Designing a nanobody against the DNA glycosylase AlkD

This site on 3-methyladenine DNA glycosylase AlkD, from Actinomycetes, posed a problem of mixed chemistry. Leucines lay beside acidic and basic residues across helices and loops, so a binder had to cover greasy surface without stranding polar groups away from water. The structures and binding outcomes here were computed rather than measured, and may be mistaken.

Target: MGGGDGQQLAGMVRQRLRELAQPEIVDGIVESRSPGKQVLGIRIPPLRQAVRQSSKAEGGSGAVAAADVLWHGQSHEEELAACMLLRLSGQRLTSEVVASWAPLLDNWLCVDELGGCVGEALLDPTLTLGELGWLAVSSSQWQRRLYVVGLIKPVRDGLDPRQVPHVAELLADRTAMVRKACVWLLSDTVKRRPSAGPQFRQLLPERAPAALTRLVR

Starting nanobody: DVQLVESGGGLVQPGGSLRLSCAASGFTISSYLMGWFRQAPGKEREFIGAIRPANGTPYYAVSEKGRFTISRDNSKNTLYLQMNSLRPEDTAVYYCAALDLRRVDSYGRIKTYWGQGTLVTVSS

Predicted structure:
Amino acid sequence: MGGGDGQQLAGMVRQRLRELAQPEIVDGIVESRSPGKQVLGIRIPPLRQAVRQSSKAEGGSGAVAAADVLWHGQSHEEELAACMLLRLSGQRLTSEVVASWAPLLDNWLCVDELGGCVGEALLDPTLTLGELGWLAVSSSQWQRRLYVVGLIKPVRDGLDPRQVPHVAELLADRTAMVRKACVWLLSDTVKRRPSAGPQFRQLLPERAPAALTRLVR
Amino acid sequence: DVQLVESGGGLVQPGGSLRLSCAASGFTISSYLMGWFRQAPGKEREFIGAIRPANGTPYYAVSEKGRFTISRDNSKNTLYLQMNSLRPEDTAVYYCAALDLRRVDSYGRIKTYWGQGTLVTVSS
């Protein structure tokens, strides 16, 4: 039903992105953006608002199909918009979509936005931890970071990290972007759920970075 | 044995209100992440919102319009969904779920219990 709705919604989002593009700001933001795709020059708050406005105008129909089109688009901002659109739709990622999308990851902004979608999908059981294990052992730092960021919401809400595969290995990961995601996971979780401190302490390597050990004291 | 039983569904006119209940047995709801989901005919299941274990802080899908409120009554072991300003597009089977975030099965699935659902029809 609604066979053209996804293309139409994606087109609406693209039009709004063209209207918002500011090529003159690209040099000031490009460090955090995709090196592999065109950066249009749109800061995150106006991007999120444009996606919200487009979704509201179409009534949200075709959002999953539109997100897939946008993720495979030519610009970095389309990738971010795809994730934002999924979250607005109330629909969740499947393992097939993650497998299709993850190879394009090359920056922490898209990883973290997609990681929010992953976390929601784990709690709406369209996605299992077993289906994501390949991310955790990937040679791609972005795919390993995706696994960690995807755990933030479930673990913050009470998921026992000792029951989650690969967490101990990721807490020992020496890659800066993965280590920063682990700091975020621990910090956000322990702040909201202090009982998680002992859970994470059991998973830390013997000589864990001080940033991690300080968070679980 | 864990069971979740939804009730309170029915036919309501646009603009109306309904309060759904989810009576839980076999476990204490304050130990679980308790959530509401819905599935309209021919559509994928949609997350509405949940209430966190222990502290009871609710959170909702980003598309929140301020029309739905989740609460729980621990003394009755019951979860509620208050729905106001109902629209025809809210027509769906509504499900409650209990997620035991302390348990993950051998396939990596968070242990989840589902109710049988209650139908809400919003129609003139």

Numbering ran sequentially along each chain, not by an antibody scheme. The nanobody initially met the target through its three binding loops (CDR1 to CDR3) and its framework. Each mutant was made from, and compared with, the incumbent, meaning the best design so far.

1. Swapped into the starting design, L101->I + G108->A sharply impaired predicted binding. In CDR3, L101 had rested against target D157, G158 and L159, while the backbones of L101 and G108 had hydrogen-bonded to those of target D160 and L129, respectively. The mutant had no reliable pose. Branching near the backbone, or a methyl group added to glycine, may have distorted these pairings.

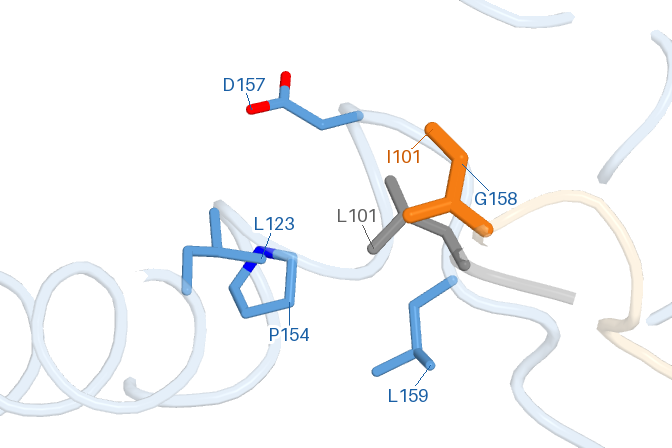
L101->I overlaid on the earlier pose near target L123, P154, D157, G158 and L159, with the old side chain gray, the new one orange and target residues blue. These views use one predicted model apiece and draw its polar contacts as dashes; the description keeps to bonds found in a majority of the models.

2. The predicted interface for P53->W + L99->K was far worse than the incumbent's. P53 in CDR2 had only grazed target D157, and L99 in CDR3 had leaned on target L123. No dependable new contacts emerged. Either bulky tryptophan in place of rigid proline or a charge beside the target leucine could have been responsible.

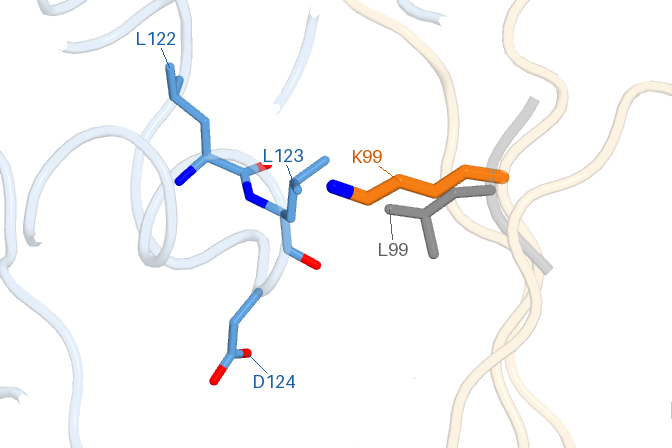
L99->K overlaid on the earlier pose near target L122, L123 and D124.

3. With P53->L + Y107->D in place, the nanobody was expected to bind far worse. Binder P53 had brushed target D157, and binder Y107 had skimmed target T128 and G130. Such marginal contacts did not explain why the mutant could not be placed reliably.

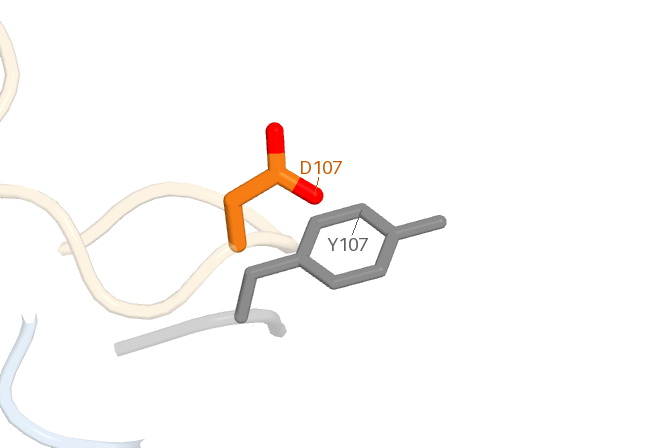
Y107->D, with no target residue close enough to draw.

4. The Y59->Q + R102->D mutant bound far worse in the prediction, with no settled pose. Y59 in CDR2 had lain against target K153 and hydrogen-bonded to D157, whereas R102 in CDR3 had scarcely reached target G158 and Q163. Losing the ring may have cost packing, and the new aspartate may have been repelled by nearby target acids.

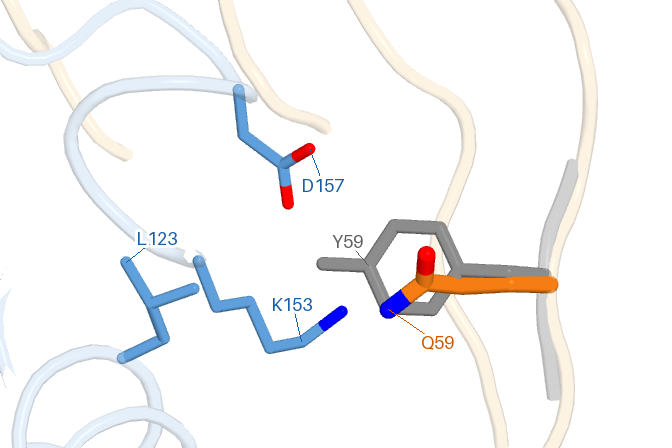
Y59->Q overlaid on the earlier pose near target L123, K153 and D157.

5. Following R52->N + L99->F, modelled binding was greatly reduced and the pose became uncertain. R52 in CDR2 had formed a salt bridge with target D157, despite the like charges of target K153 and R156 nearby. Asparagine would have removed attraction and repulsion together, while phenylalanine may have crowded target L123.

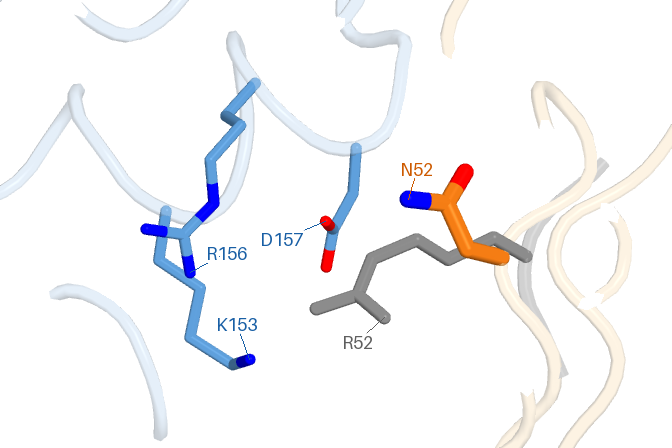
R52->N overlaid on the earlier pose near target K153, R156 and D157.

6. Introduced into the incumbent, Y59->F + L99->I severely weakened predicted binding, leaving no trustworthy pose. Phenylalanine lacked the hydroxyl that could hydrogen-bond to target D157, and isoleucine changed the shape offered to target L123. Even conservative substitutions could evidently be costly, though neither was tested alone.

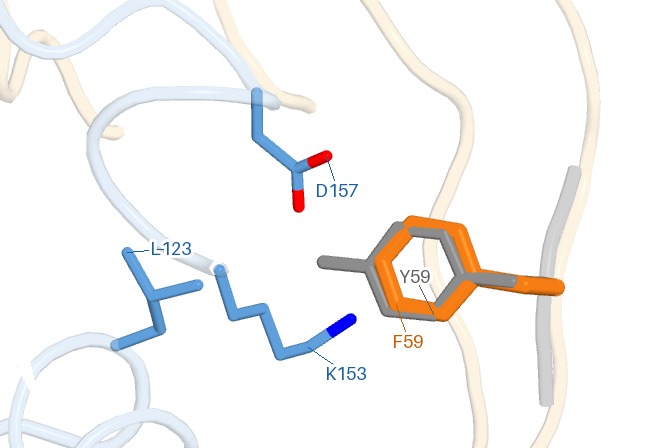
Y59->F overlaid on the earlier pose near target L123, K153 and D157.

7. The computed interface for L33->K + I110->V was far poorer, so the starting design remained the incumbent. L33 in CDR1 had touched target D157, and I110 in CDR3 had nestled against target L159. Lysine might have paired with the aspartate, but no credible pose supported that. Burying its charge, or shortening the isoleucine, may have hurt.

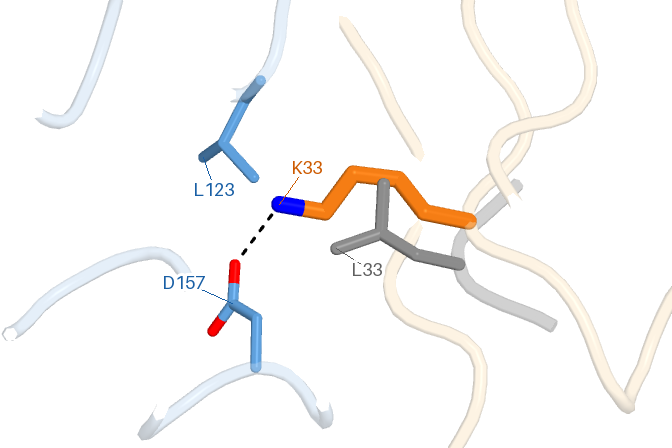
L33->K near target L123 and D157.

8. With T57->S + L99->R in place, the nanobody was predicted to bind far better, and it became the incumbent. Binder position 57 made no lasting contact before or after. Where L99 had simply leaned on target L123, R99 hydrogen-bonded to the backbone of L123 and D124. Arginine's long reach and multiple donors suited backbone carbonyls, making it the likelier contributor, although it was not isolated. The lysine mutant had suggested that charge alone might not suffice. Elsewhere, binder L101 and I110 gained contact with target L123, and binder T112 replaced W114 against target P125. Binder R45 lost its salt bridge to target D124, and binder R52 no longer lay close to target K153.

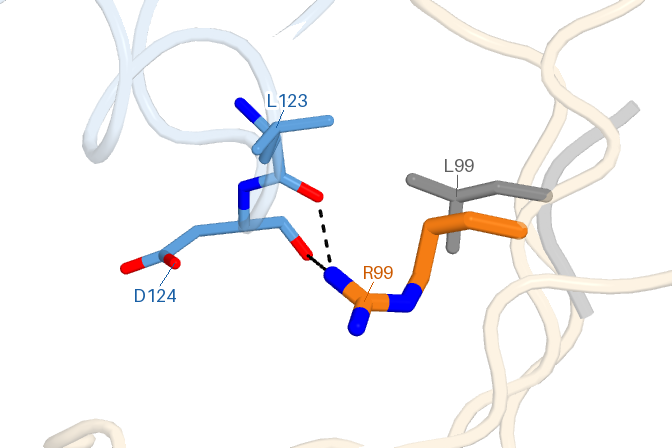
L99->R near target L123 and D124.

9. The G108->F + I110->D mutant was computed to bind far worse and could not be positioned with confidence. Binder G108 had paired backbones with target L129, and binder I110 had covered target L123. A ring may have obstructed that close approach, and aspartate was probably a poor neighbour for leucine.

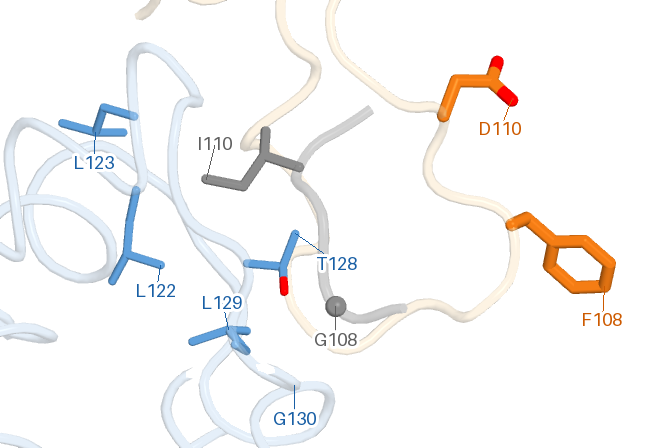
G108->F + I110->D overlaid on the earlier pose near target L122, L123, T128, L129 and G130.

10. Following R99->L + V104->K, predicted binding fell steeply and no convincing pose remained. Leucine's side chain could not replace arginine's hydrogen bonds to target L123 and D124. Yet the starting design had held a pose with L99, so suspicion also fell on lysine at binder position 104, where the backbone had hydrogen-bonded to target Q163.

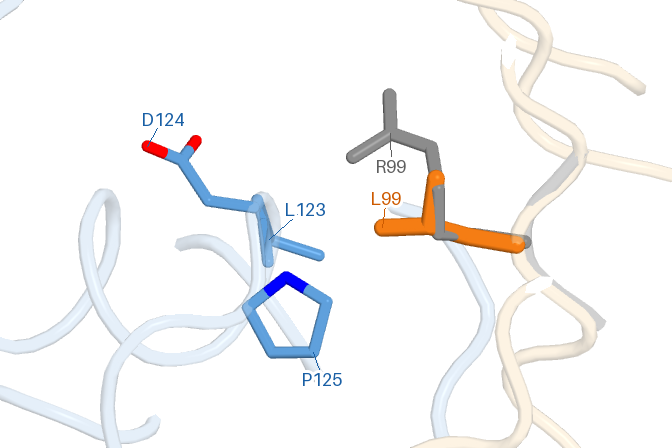
R99->L overlaid on the earlier pose near target L123, D124 and P125.

11. Swapped into the incumbent, R99->Q + R109->W greatly impaired modelled binding, leaving the new contacts unresolved. Glutamine, shorter and neutral, may have failed to reach the backbone of target L123 and D124. Binder R109 had lain along target P125 and T128 and hydrogen-bonded to the P125 backbone, a combination that rigid tryptophan might not have reproduced.

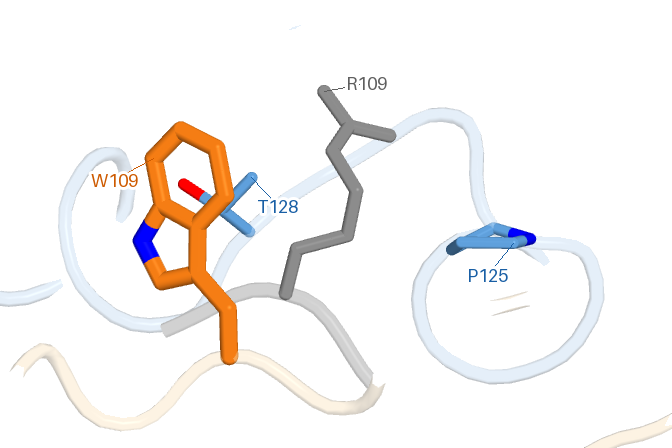
R109->W overlaid on the earlier pose near target P125 and T128.

12. The predicted interface for Y107->S + K111->V was better than the incumbent's, and both CDR3 substitutions were carried forward. Serine kept tyrosine's hydrogen bonds to target T128 and G130, which used the binder's backbone and needed no ring. Binder position 111 had no persistent contact in either form. The contacts therefore left the gain unexplained.

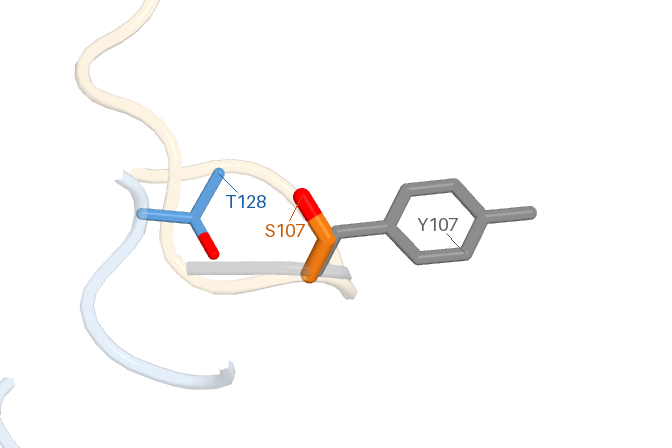
Y107->S near target T128.

13. With N55->S + P58->T in place, the nanobody was expected to bind better, and this mutant became the incumbent. Neither CDR2 position touched the target consistently, before or after. An indirect effect on loop shape was possible but unproven.

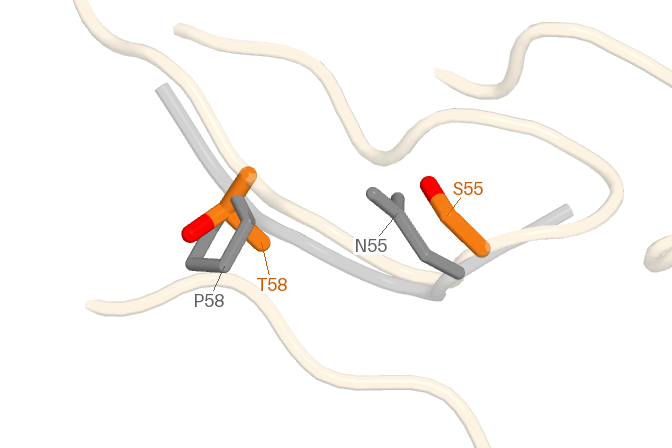
N55->S + P58->T, with no target residue close enough to draw.

14. The V104->K + R109->H mutant bound far worse in the prediction, lacked a reliable pose and was dropped. Binder V104 had rested on target Q163, and histidine probably lacked the reach of binder R109 toward target P125 and T128. Both mutants containing V104->K fared badly, but each also removed a hydrogen-bonding arginine.

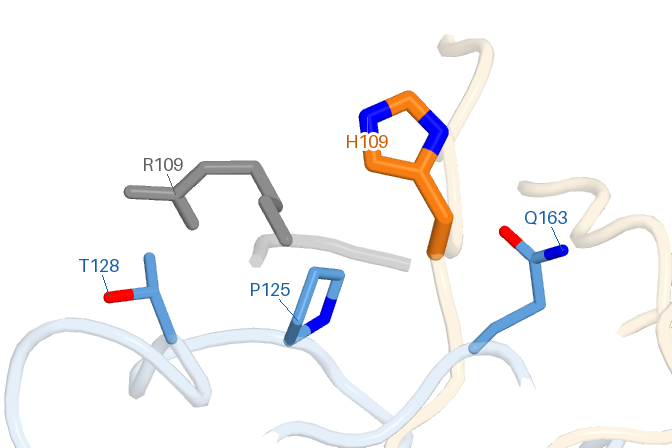
R109->H overlaid on the earlier pose near target P125, T128 and Q163.

The best design overall was mutant 13, carrying N55->S + T57->S + P58->T + L99->R + Y107->S + K111->V. Its interface was modelled with confidence, and its predicted binding was far better than that of the starting nanobody.

Final nanobody: DVQLVESGGGLVQPGGSLRLSCAASGFTISSYLMGWFRQAPGKEREFIGAIRPASGSTYYAVSEKGRFTISRDNSKNTLYLQMNSLRPEDTAVYYCAARDLRRVDSSGRIVTYWGQGTLVTVSS

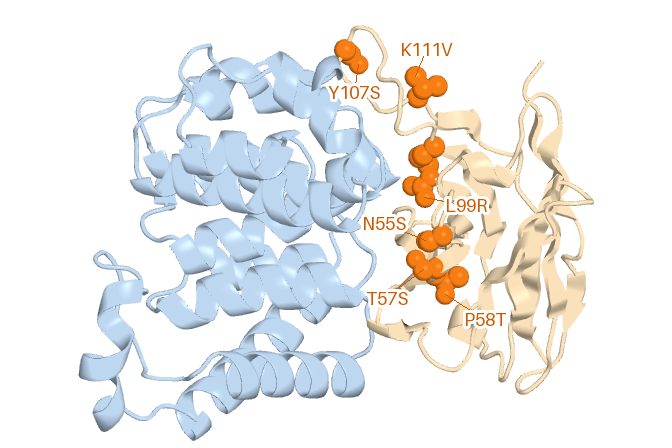
The whole final complex, with the target pale blue, the binder pale orange and side chains that differ from the start as orange spheres.

The predictions favored a binder whose CDR3 hydrogen-bonded to the target's backbone while covering nearby nonpolar surface. That meant arginines at binder positions 99 and 109 for the backbone of target L123 to P125, and aliphatic L101 and I110 against target L123. Binder S107 and G108 supplied backbone bonds to target T128 to G130, and compact V104 sat against target Q163. In CDR2, the favored residues were a positive R52 for target D157 and an aromatic Y59 for target K153. Binder L33, F37, F47, V62 and T112 completed the packing.

The predictions disfavored mutants that enlarged binder G108, put charge at 33, 104 or 110, or replaced P53, Y59 or the contacting arginines. Because substitutions always came in pairs, each warning about a single position remained an inference.